Biochemist: Let's work through a nanobody against a target from Actinomycetes, the tetracyclin repressor-like C-terminal domain-containing protein. Here are the two chains, each numbered straight along the sequence shown, not by an antibody scheme.
Target: MPRTAQQATTAEPTTAGPADLATQANALFAQAIAGPREQLGERLFRMSLTAWENPALRPQLLQKISSATTGEEGAAQLRDHFTALFVDRVGEVVPAPRLRLNAVVAQIVGLIMLRYVMRMEPIASVSVDELVDTFAPTVQRHLDAAQDLSGPDPTPSTPQIPGD
Starting nanobody: EVQLQASGGGLVQAGGSLRLSCAASRSTIGFLRNGWYRQAPGKQRELVASIFYDDFKNYPDSVKGRFAISRDNAENTVYLQMNSLKPEDTAVYYCNTKEFFFDTFWGQGTQVTVSS

Here is the predicted structure of the unmutated complex.
Amino acid sequence: MPRTAQQATTAEPTTAGPADLATQANALFAQAIAGPREQLGERLFRMSLTAWENPALRPQLLQKISSATTGEEGAAQLRDHFTALFVDRVGEVVPAPRLRLNAVVAQIVGLIMLRYVMRMEPIASVSVDELVDTFAPTVQRHLDAAQDLSGPDPTPSTPQIPGD
Amino acid sequence: EVQLQASGGGLVQAGGSLRLSCAASRSTIGFLRNGWYRQAPGKQRELVASIFYDDFKNYPDSVKGRFAISRDNAENTVYLQMNSLKPEDTAVYYCNTKEFFFDTFWGQGTQVTVSS
């Protein structure tokens, strides 16, 4: 089959529509949560960075970050999104106290701010693989401790829907 | 932007059933999560069902076992089947969708009235 690496080398960049990009992002998240639990932190970080490394998405994502800093409506949208993905959905897979799941989000958001907003070196320029190797062990430690702890009692009984 | 059209409300006797529909203006395949909410007069809006892209579903205890959310991606429509309705279920019902990139879109409400 002539399905070589040349798909990546064609001169015309792909122009995926918003629905195509959302479908791809859902698939990446599904892959992240479906794999071995011992590497869940790595896959969650890699999934997040894959989205931010996409030049078609990054301007939209930056606009959402900016909206979160200038008003409660934008902040609530960002909070609701991270809660749905990393607290509610990941929490179903890993029964962890909510604060531990917040710690996962804090690491991802912190990295995003340093790399893509503040452009702090060397974080802004190192490879995604190096970032994952550096930061994923901390995220995985929070997830593993939740598995080792059998008392997740500050966990809310239902997913929270802000502003409703 | 996504436009959502909720429909299927009406007047029904206690113990009856209704099926609400939330039709989307474009493909539902990319939606991260869809939700149904209700708001009774003088009360806060509350979630009554949600469904994730991977069909994980969640319900509060007040409707669990009576309400069922589903999605038909071929019809770009999310449904709420409401069975064993009680007068306490009387409310305006709203649907929403959350896309992966932080956007949430709401539909107009549809009235459900359950008579005793």
């Amino acid at each position: 089959m002539p399905r070589t690496a040349q798909q990546a080398t064609t001169a015309e960049p792909t122009t995926a529509g918003p629905a195509d990009l959302a479908t791809q992002a859902n698939a990446l998240f599904a892959q992240a949560i479906a794999g071995p639990r011992e590497q869940l932190g790595e896959r969650l970080f890699r999934m997040s960075l894959t989205a931010w490394e996409n030049p078609a998405l990054r301007p939209q994502l930056l606009q959402k970050i900016s909206s979160a800093t200038t008003g409660e409506e934008g902040a609530a949208q960002l909070r609701d999104h991270f809660t749905a993905l990393f607290v509610d959905r990941v929490g179903e897979v890993v029964p962890a106290p909510r604060l531990r799941l917040n710690a996962v989000v804090a690491q991802i958001v912190g990295l995003i701010m340093l790399r893509y907003v503040m452009r702090m070196e060397p974080i802004a320029s190192v490879s995604v693989d190096e970032l994952v190797d550096t930061f994923a062990p901390t995220v995985q430690r929070h997830l593993d401790a939740a598995q080792d702890l059998s008392g997740p009692d500050p966990t809310p009984s239902t997913p929270q829907i802000p502003g409703d | 932007e996504v436009q959502l059209q909720a429909s299927g409300g009406g007047l029904v006797q206690a113990g009856g059933s209704l099926r609400l529909s939330c039709a989307a203006s474009r493909s539902t395949i990319g939606f991260l999560r869809n939700g149904w909410y209700r708001q009774a007069p003088g009360k806060q809006r509350e979630l009554v069902a949600s469904i994730f892209y991977d069909d994980f579903k969640n319900y509060p205890d007040s409707v669990k076992g009576r309400f069922a959310i589903s999605r038909d991606n071929a019809e770009n429509t999310v449904y709420l089947q409401m069975n064993s309705l009680k007068p306490e279920d009387t409310a305006v019902y709203y649907c929403n969708t959350k896309e992966f990139f932080f956007d949430t879109f709401w539909g107009q409400g549809t009235q459900v009235t359950v008579s005793s």
How does the starting design sit?

Structural biologist: Mostly on target helices, through all three CDRs. In CDR3, F100 packs on A25 and L85, F101 on L21, A25 and L57, and F102 on L61, K64, L78, H81 and F82. D103 forms a salt bridge with K64. CDR2 places F52 on A84 and R89, Y53 on N26, F29 and A30, and F56 on R89 and E92, while D54 pairs with R89. CDR1 adds L32 on L85 and I29 on T23. All of this is computed: each verdict on binding is a prediction resting on how good the modelled interface looks, and nothing has been measured.

Biochemist: The first round makes two substitutions, R26I in CDR1 and F56T in CDR2. R26 only grazes the target's P18, while F56 lies on R89 and E92. What happens?

Structural biologist: The pair is strongly disfavored by the calculation, so the starting design remains the running best. The model no longer settles on a reliable placement, so there are no new contacts to read. Threonine is smaller than phenylalanine and has no ring to lay over R89 and E92, which may contribute, but the two changes aren't separated.

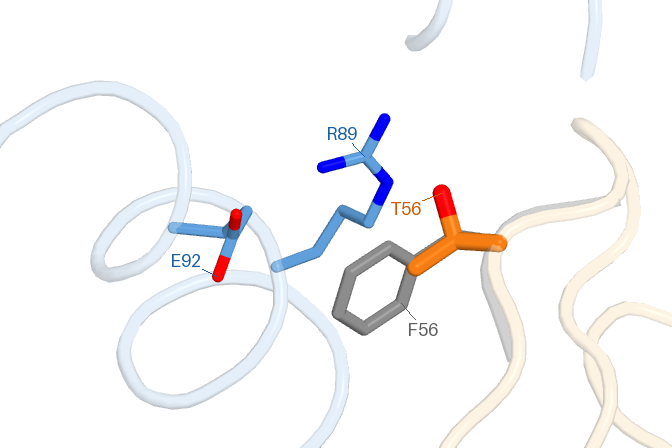
F56T beside the target's R89 and E92, with the old side chain gray, the new one orange and the target blue; the variant is laid onto the earlier design's pose. Dashes in these pictures mark polar contacts in a single prediction; a bond that most other predictions lack is treated as absent in the text.

Biochemist: Next round, again from the starting design: D54E in CDR2 with F102R in CDR3. D54 has its salt bridge to R89, and F102 covers L61, K64, L78, H81 and F82.

Structural biologist: The calculation strongly disfavors this combination too, and the running best is unchanged. Again no dependable pose emerges. D54E keeps the negative charge, whereas F102R brings a positive charge to a largely greasy patch that also holds the positive K64. That is a plausible problem, though the round can't assign blame.

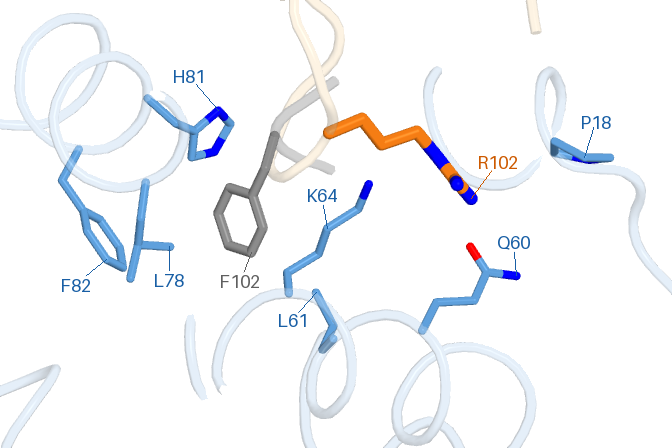
F102R among the target's L61, K64, L78, H81 and F82, laid onto the earlier design's pose.

Biochemist: The following round pairs D54Y with F100T. So D54, the partner of R89, becomes tyrosine, and F100, which packs on A25 and L85 and makes a backbone hydrogen bond to H81, becomes threonine.

Structural biologist: Strongly disfavored by the calculation, so we stay with the starting design. The binding mode is lost from the model. Tyrosine has no negative charge to offer R89, and threonine is a small, more polar stand-in for a ring against A25 and L85. Either loss could matter; together they can't be ranked.

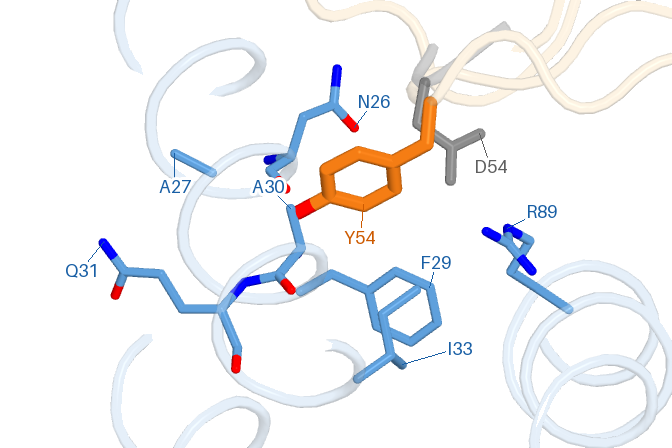
D54Y near the target's R89, N26, F29 and A30, laid onto the earlier design's pose.

Biochemist: Now a single substitution, I29R in CDR1. I29 packs on the target's T23.

Structural biologist: The calculation is neutral, with the variant about level with the running best, so it isn't carried forward. R29 makes no lasting contact with the target. The likely reading is that I29's one contact contributes little to the predicted binding.

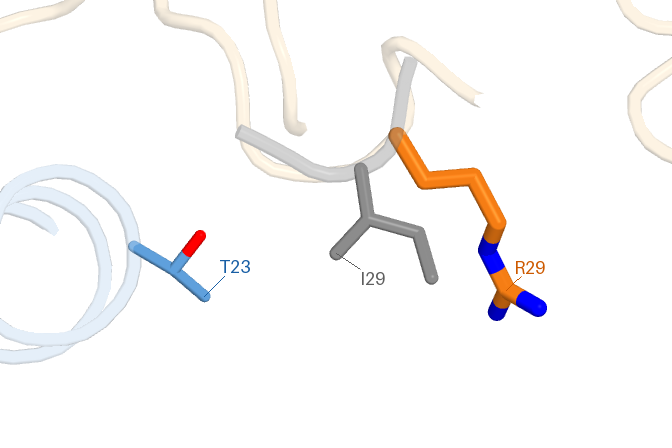
I29R next to the target's T23.

Biochemist: Then L32Y in CDR1 together with N58W in CDR2. L32 packs on L85, and N58 has no steady contact.

Structural biologist: This round is strongly disfavored by the calculation, and the starting design is still the one to beat. The model gives no trustworthy arrangement. Both new side chains are larger, and tyrosine also puts a polar hydroxyl where leucine met L85. Crowding is a reasonable guess, but the contacts can't confirm it.

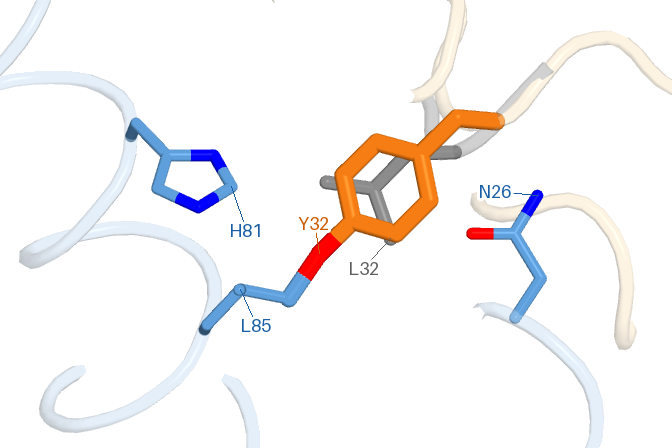
L32Y near the target's L85, N26 and H81.

Biochemist: Next, Y53N in CDR2 and F102W in CDR3. Y53 packs on N26, F29 and A30; F102 has the broad patch from L61 to F82.

Structural biologist: Disfavored by the calculation, though less severely, and the running best holds. This time the pose survives. N53 reaches only N26, and W102 keeps L61, K64, L78 and H81 but loses F82. F100 gains A22, while F31's backbone hydrogen bond to N26 disappears. Asparagine's small polar side chain probably covers less of F29 and A30, but the tryptophan was changed alongside it.

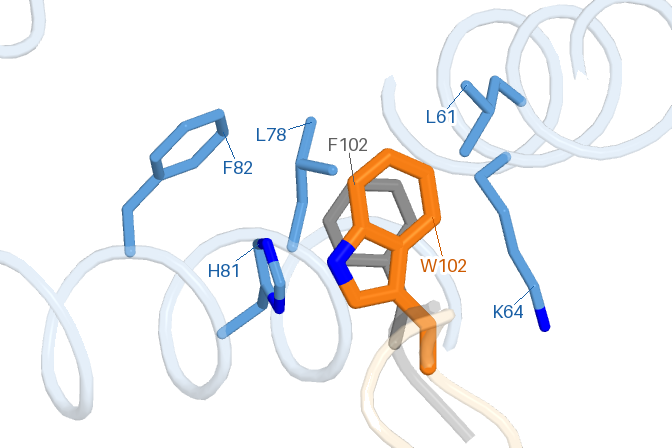
F102W against the target's L61, K64, L78, H81 and F82.

Biochemist: A single change next: D103N, at the end of CDR3, where the aspartate forms a salt bridge with K64.

Structural biologist: It is favored by the calculation, so the design with N103 becomes the running best. N103 swaps the salt bridge for a hydrogen bond to K64. Elsewhere, E99's backbone gains a hydrogen bond to H81, and K98 no longer packs on D80. Giving up a charge pair doesn't obviously explain a gain. All we can infer is that a neutral, polar side chain serves K64 well enough here.

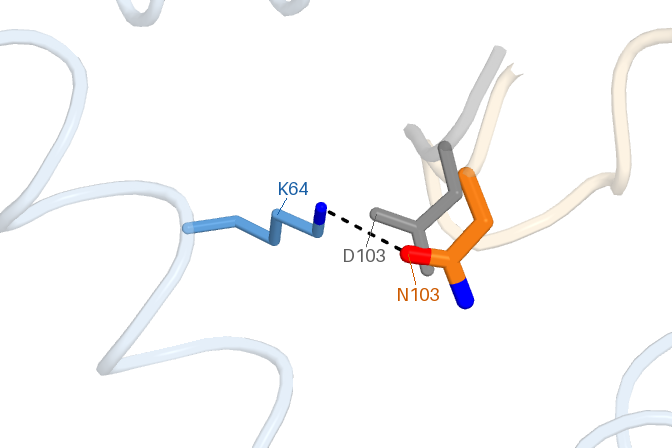
D103N facing the target's K64.

Biochemist: Building on N103, the next round tries F52W in CDR2 and F100L in CDR3. F52 packs on A84 and R89. F100 now packs on A22, A25, F29, M47 and L85.

Structural biologist: Strongly disfavored by the calculation; the N103 design stays in place. No credible pose is left to compare. Tryptophan is bulkier than phenylalanine, and leucine lacks the flat ring that F100 sets among those residues. Either could hurt, and the round doesn't say which does.

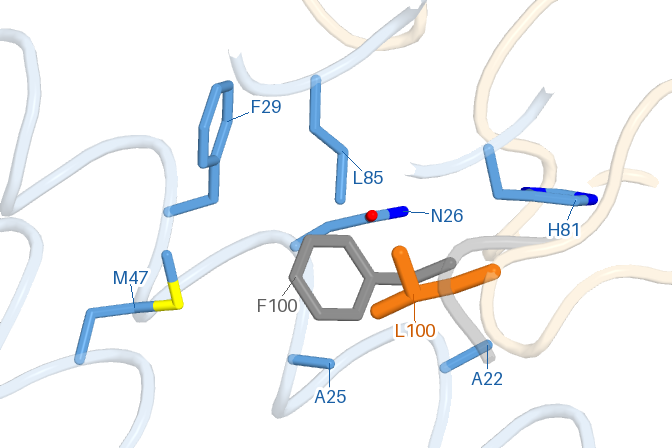
F100L among the target's A22, A25, F29, M47 and L85.

Biochemist: Two neighbors in CDR3 change next: K98L and E99D. K98 packs on H81, and E99's backbone hydrogen-bonds to H81.

Structural biologist: The calculation strongly favors this pair, and the running best now carries L98, D99 and N103. L98 still packs on H81, and D99 keeps the backbone bond. L32 gains A84, and N103's backbone gains a bond to H81. There are losses too: G30's backbone bond to N26, R33's salt bridge with D88, and F101's contact with L61. Leucine may suit H81 because it packs there without a charge to accommodate, but the two changes arrive together, and the contacts don't account for so large a gain.

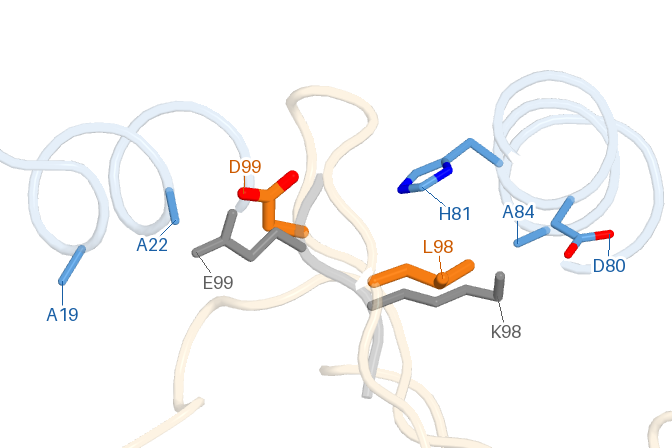
K98L and E99D around the target's H81, with D80 and A84 nearby.

Biochemist: From that design, F100Y comes with T104Q. F100 packs on A25, N26, F29 and L85; T104, just past N103, packs on Q77.

Structural biologist: No real change by the calculation, so neither substitution is kept. Y100 holds all four packing contacts and adds a hydrogen bond to N26. Q104 keeps Q77, also packs on H81 and hydrogen-bonds to D80. L32 trades A84 for F29, and Y37 gains a hydrogen bond to D80. More polar contacts don't translate into better predicted binding here, and the contacts don't show why.

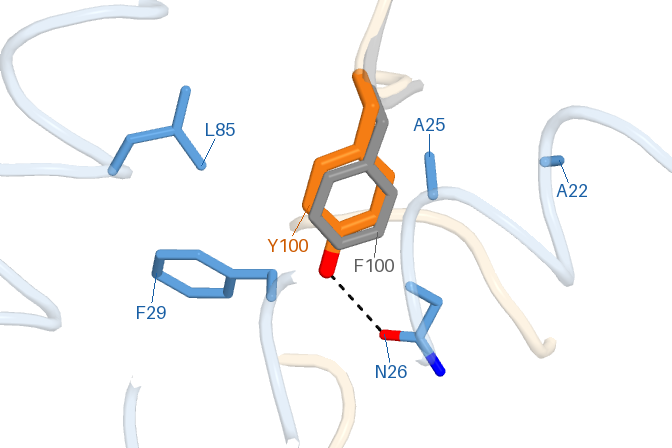
F100Y among the target's A25, N26, F29 and L85.

Biochemist: Y53F on its own, then. Y53 packs on N26, F29 and A30.

Structural biologist: Neutral by the calculation, and the running best is unchanged. F53 packs on the same three residues. The ring seems to do the work, with the hydroxyl adding little.

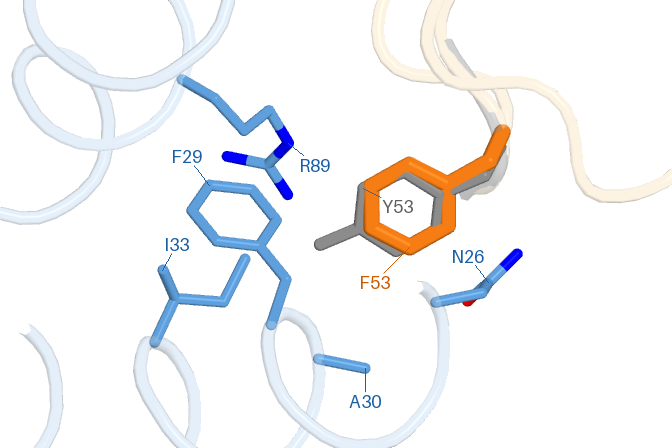
Y53F over the target's N26, F29 and A30.

Biochemist: The next round has N58K in CDR2 and brings back F100Y, this time without T104Q. N58 just grazes D88, and F100 packs on A25, N26, F29 and L85.

Structural biologist: Favored by the calculation, so K58 and Y100 join the running best. K58 packs on D88 and forms a salt bridge with it. Y100 keeps its packing and gains the hydrogen bond to N26, while L32 adds F29. A positive side chain opposite D88 is sensible chemistry and may well help, but K58 was never tried alone, so the pair shares the credit.

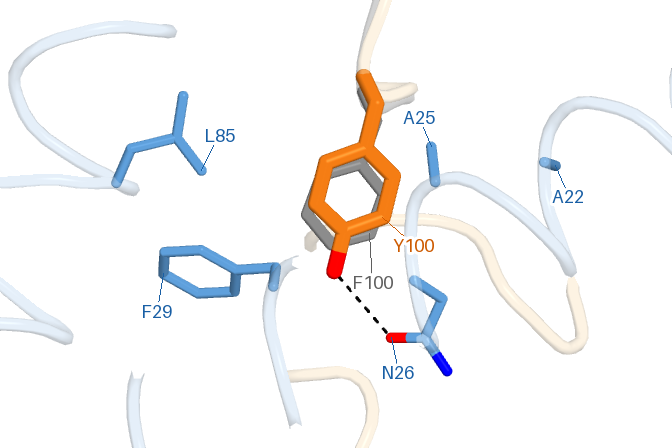
F100Y among the target's A25, N26, F29 and L85.

Biochemist: Now F52I with Y100R. F52 packs on A84, D88 and R89, and Y100 has the contacts you just described.

Structural biologist: Strongly disfavored by the calculation, and the running best stands. The model can't place this variant with any assurance. Arginine would bring a charge to a site lined by A25, F29 and L85, and isoleucine has no ring for F52's spot. Both are suspects.

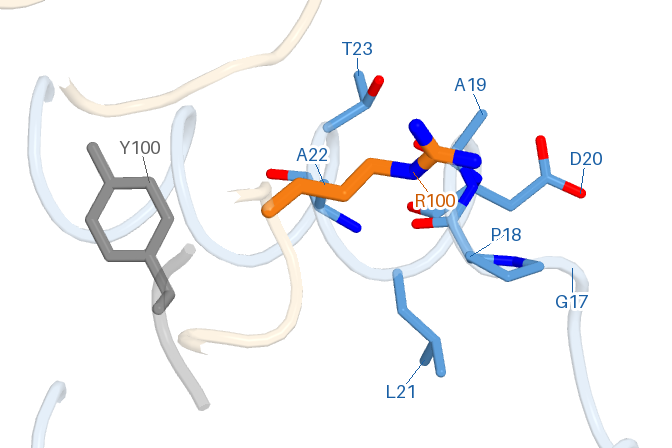
Y100R near the target's L21, A22 and T23, laid onto the earlier design's pose.

Biochemist: Y53F returns, now with F102G. Y53 still packs on N26, F29 and A30. F102 covers L61, K64, L78, H81 and F82, and its backbone hydrogen-bonds to Q77.

Structural biologist: The calculation calls it even, so the running best doesn't move. That is surprising, because G102 gives up all of the side-chain packing and keeps only a backbone hydrogen bond, now to H81. F53 holds N26 and A30. R33 gains a salt bridge with D80, Y37 a hydrogen bond to D80, and G30 a backbone bond to N26. L32 loses F29 and A84, and D99 loses its backbone bond. The new polar contacts may compensate, but that is only a guess.

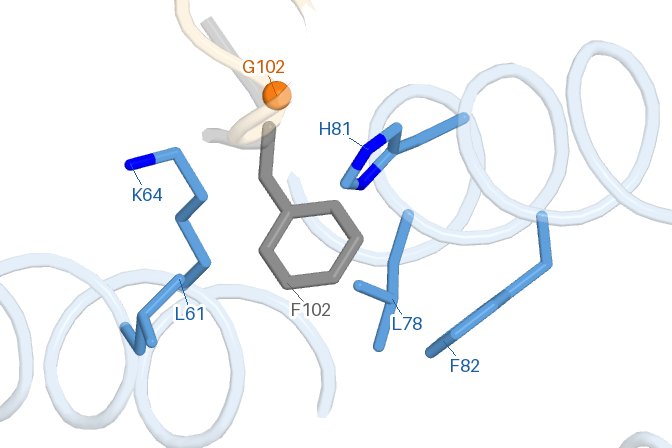
F102G beside the target's L61, K64, L78, H81 and F82.

Biochemist: Next, R33Q in CDR1 and F52L in CDR2. R33 only grazes A84, while F52 packs on A84, D88 and R89.

Structural biologist: Disfavored by the calculation; nothing is carried forward. L52 keeps only R89, and Q33 still does little more than graze A84 and D88. D54 now also packs on R89, F56 on D88 and L98 on D80, without rescuing the result. Leucine's smaller, ringless side chain probably covers this patch less well, though R33Q came with it.

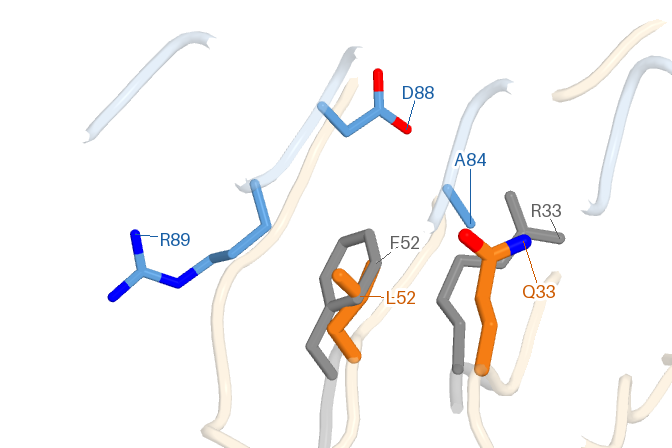
R33Q and F52L near the target's A84, D88 and R89.

Biochemist: And F101L alone? F101 packs on L21, A22, A25, L57 and L61.

Structural biologist: Disfavored by the calculation, so the running best is kept. L101 holds L21, A22 and L57 but loses A25 and L61, and L32 loses F29. With only one substitution, the inference is cleaner: leucine is greasy enough but seems too small to fill the space the ring fills.

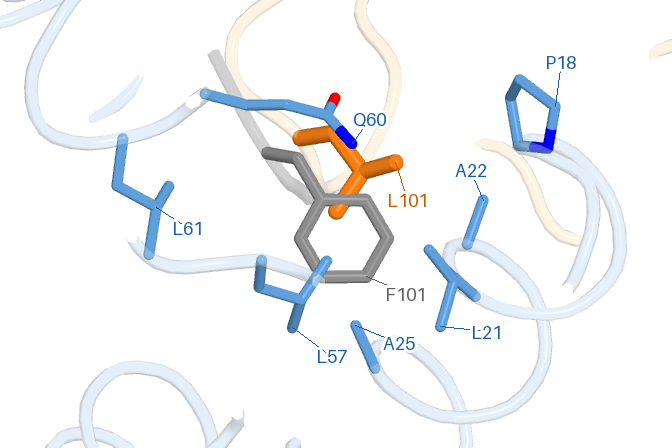
F101L among the target's L21, A22, A25, L57 and L61.

Biochemist: So which design comes out on top?

Structural biologist: The one carrying K98L, E99D, F100Y, D103N and N58K, which the calculation strongly favors over the start.
Final nanobody: EVQLQASGGGLVQAGGSLRLSCAASRSTIGFLRNGWYRQAPGKQRELVASIFYDDFKKYPDSVKGRFAISRDNAENTVYLQMNSLKPEDTAVYYCNTLDYFFNTFWGQGTQVTVSS

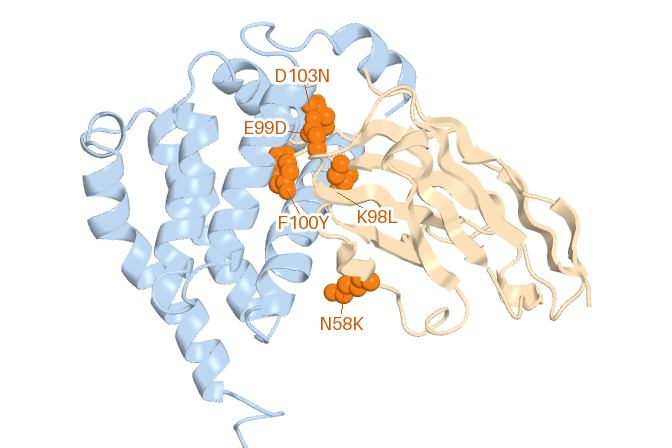
The whole final complex, target pale blue and binder pale orange, with the side chains that differ from the start as orange spheres.

Biochemist: What does this target want from a binder?

Structural biologist: The predictions favor aromatic rings set against its helices. The clearest case is position 101, where phenylalanine beats leucine in a direct comparison against L21, A22, A25, L57 and L61. Position 100 also seems to want a ring: tyrosine is in the best design, while threonine, leucine and arginine all appear in failed pairs. At 52, tryptophan, isoleucine and leucine each sit in a disfavored pair, so keeping phenylalanine over A84, D88 and R89 is the safer choice. At 53, either tyrosine or phenylalanine will do.

Biochemist: And the polar positions?

Structural biologist: Asparagine at 103 is favored over aspartate opposite K64, on its own evidence. Lysine at 58 facing D88 looks promising, as do leucine at 98 and aspartate at 99 near H81, but each gained only in company. Keeping D54 opposite R89 is prudent, though its replacements were never tested alone.

Biochemist: What should a designer avoid?

Structural biologist: Be wary of arginine at 100 or 102, of threonine at 56, and of enlarging L32 and N58 together; all of those come from failed pairs. Position 102 stays open: phenylalanine makes many contacts, yet glycine, paired with Y53F, comes out even. Position 29 seems tolerant, since arginine there changes little. And a longer list of contacts is no guarantee of better predicted binding.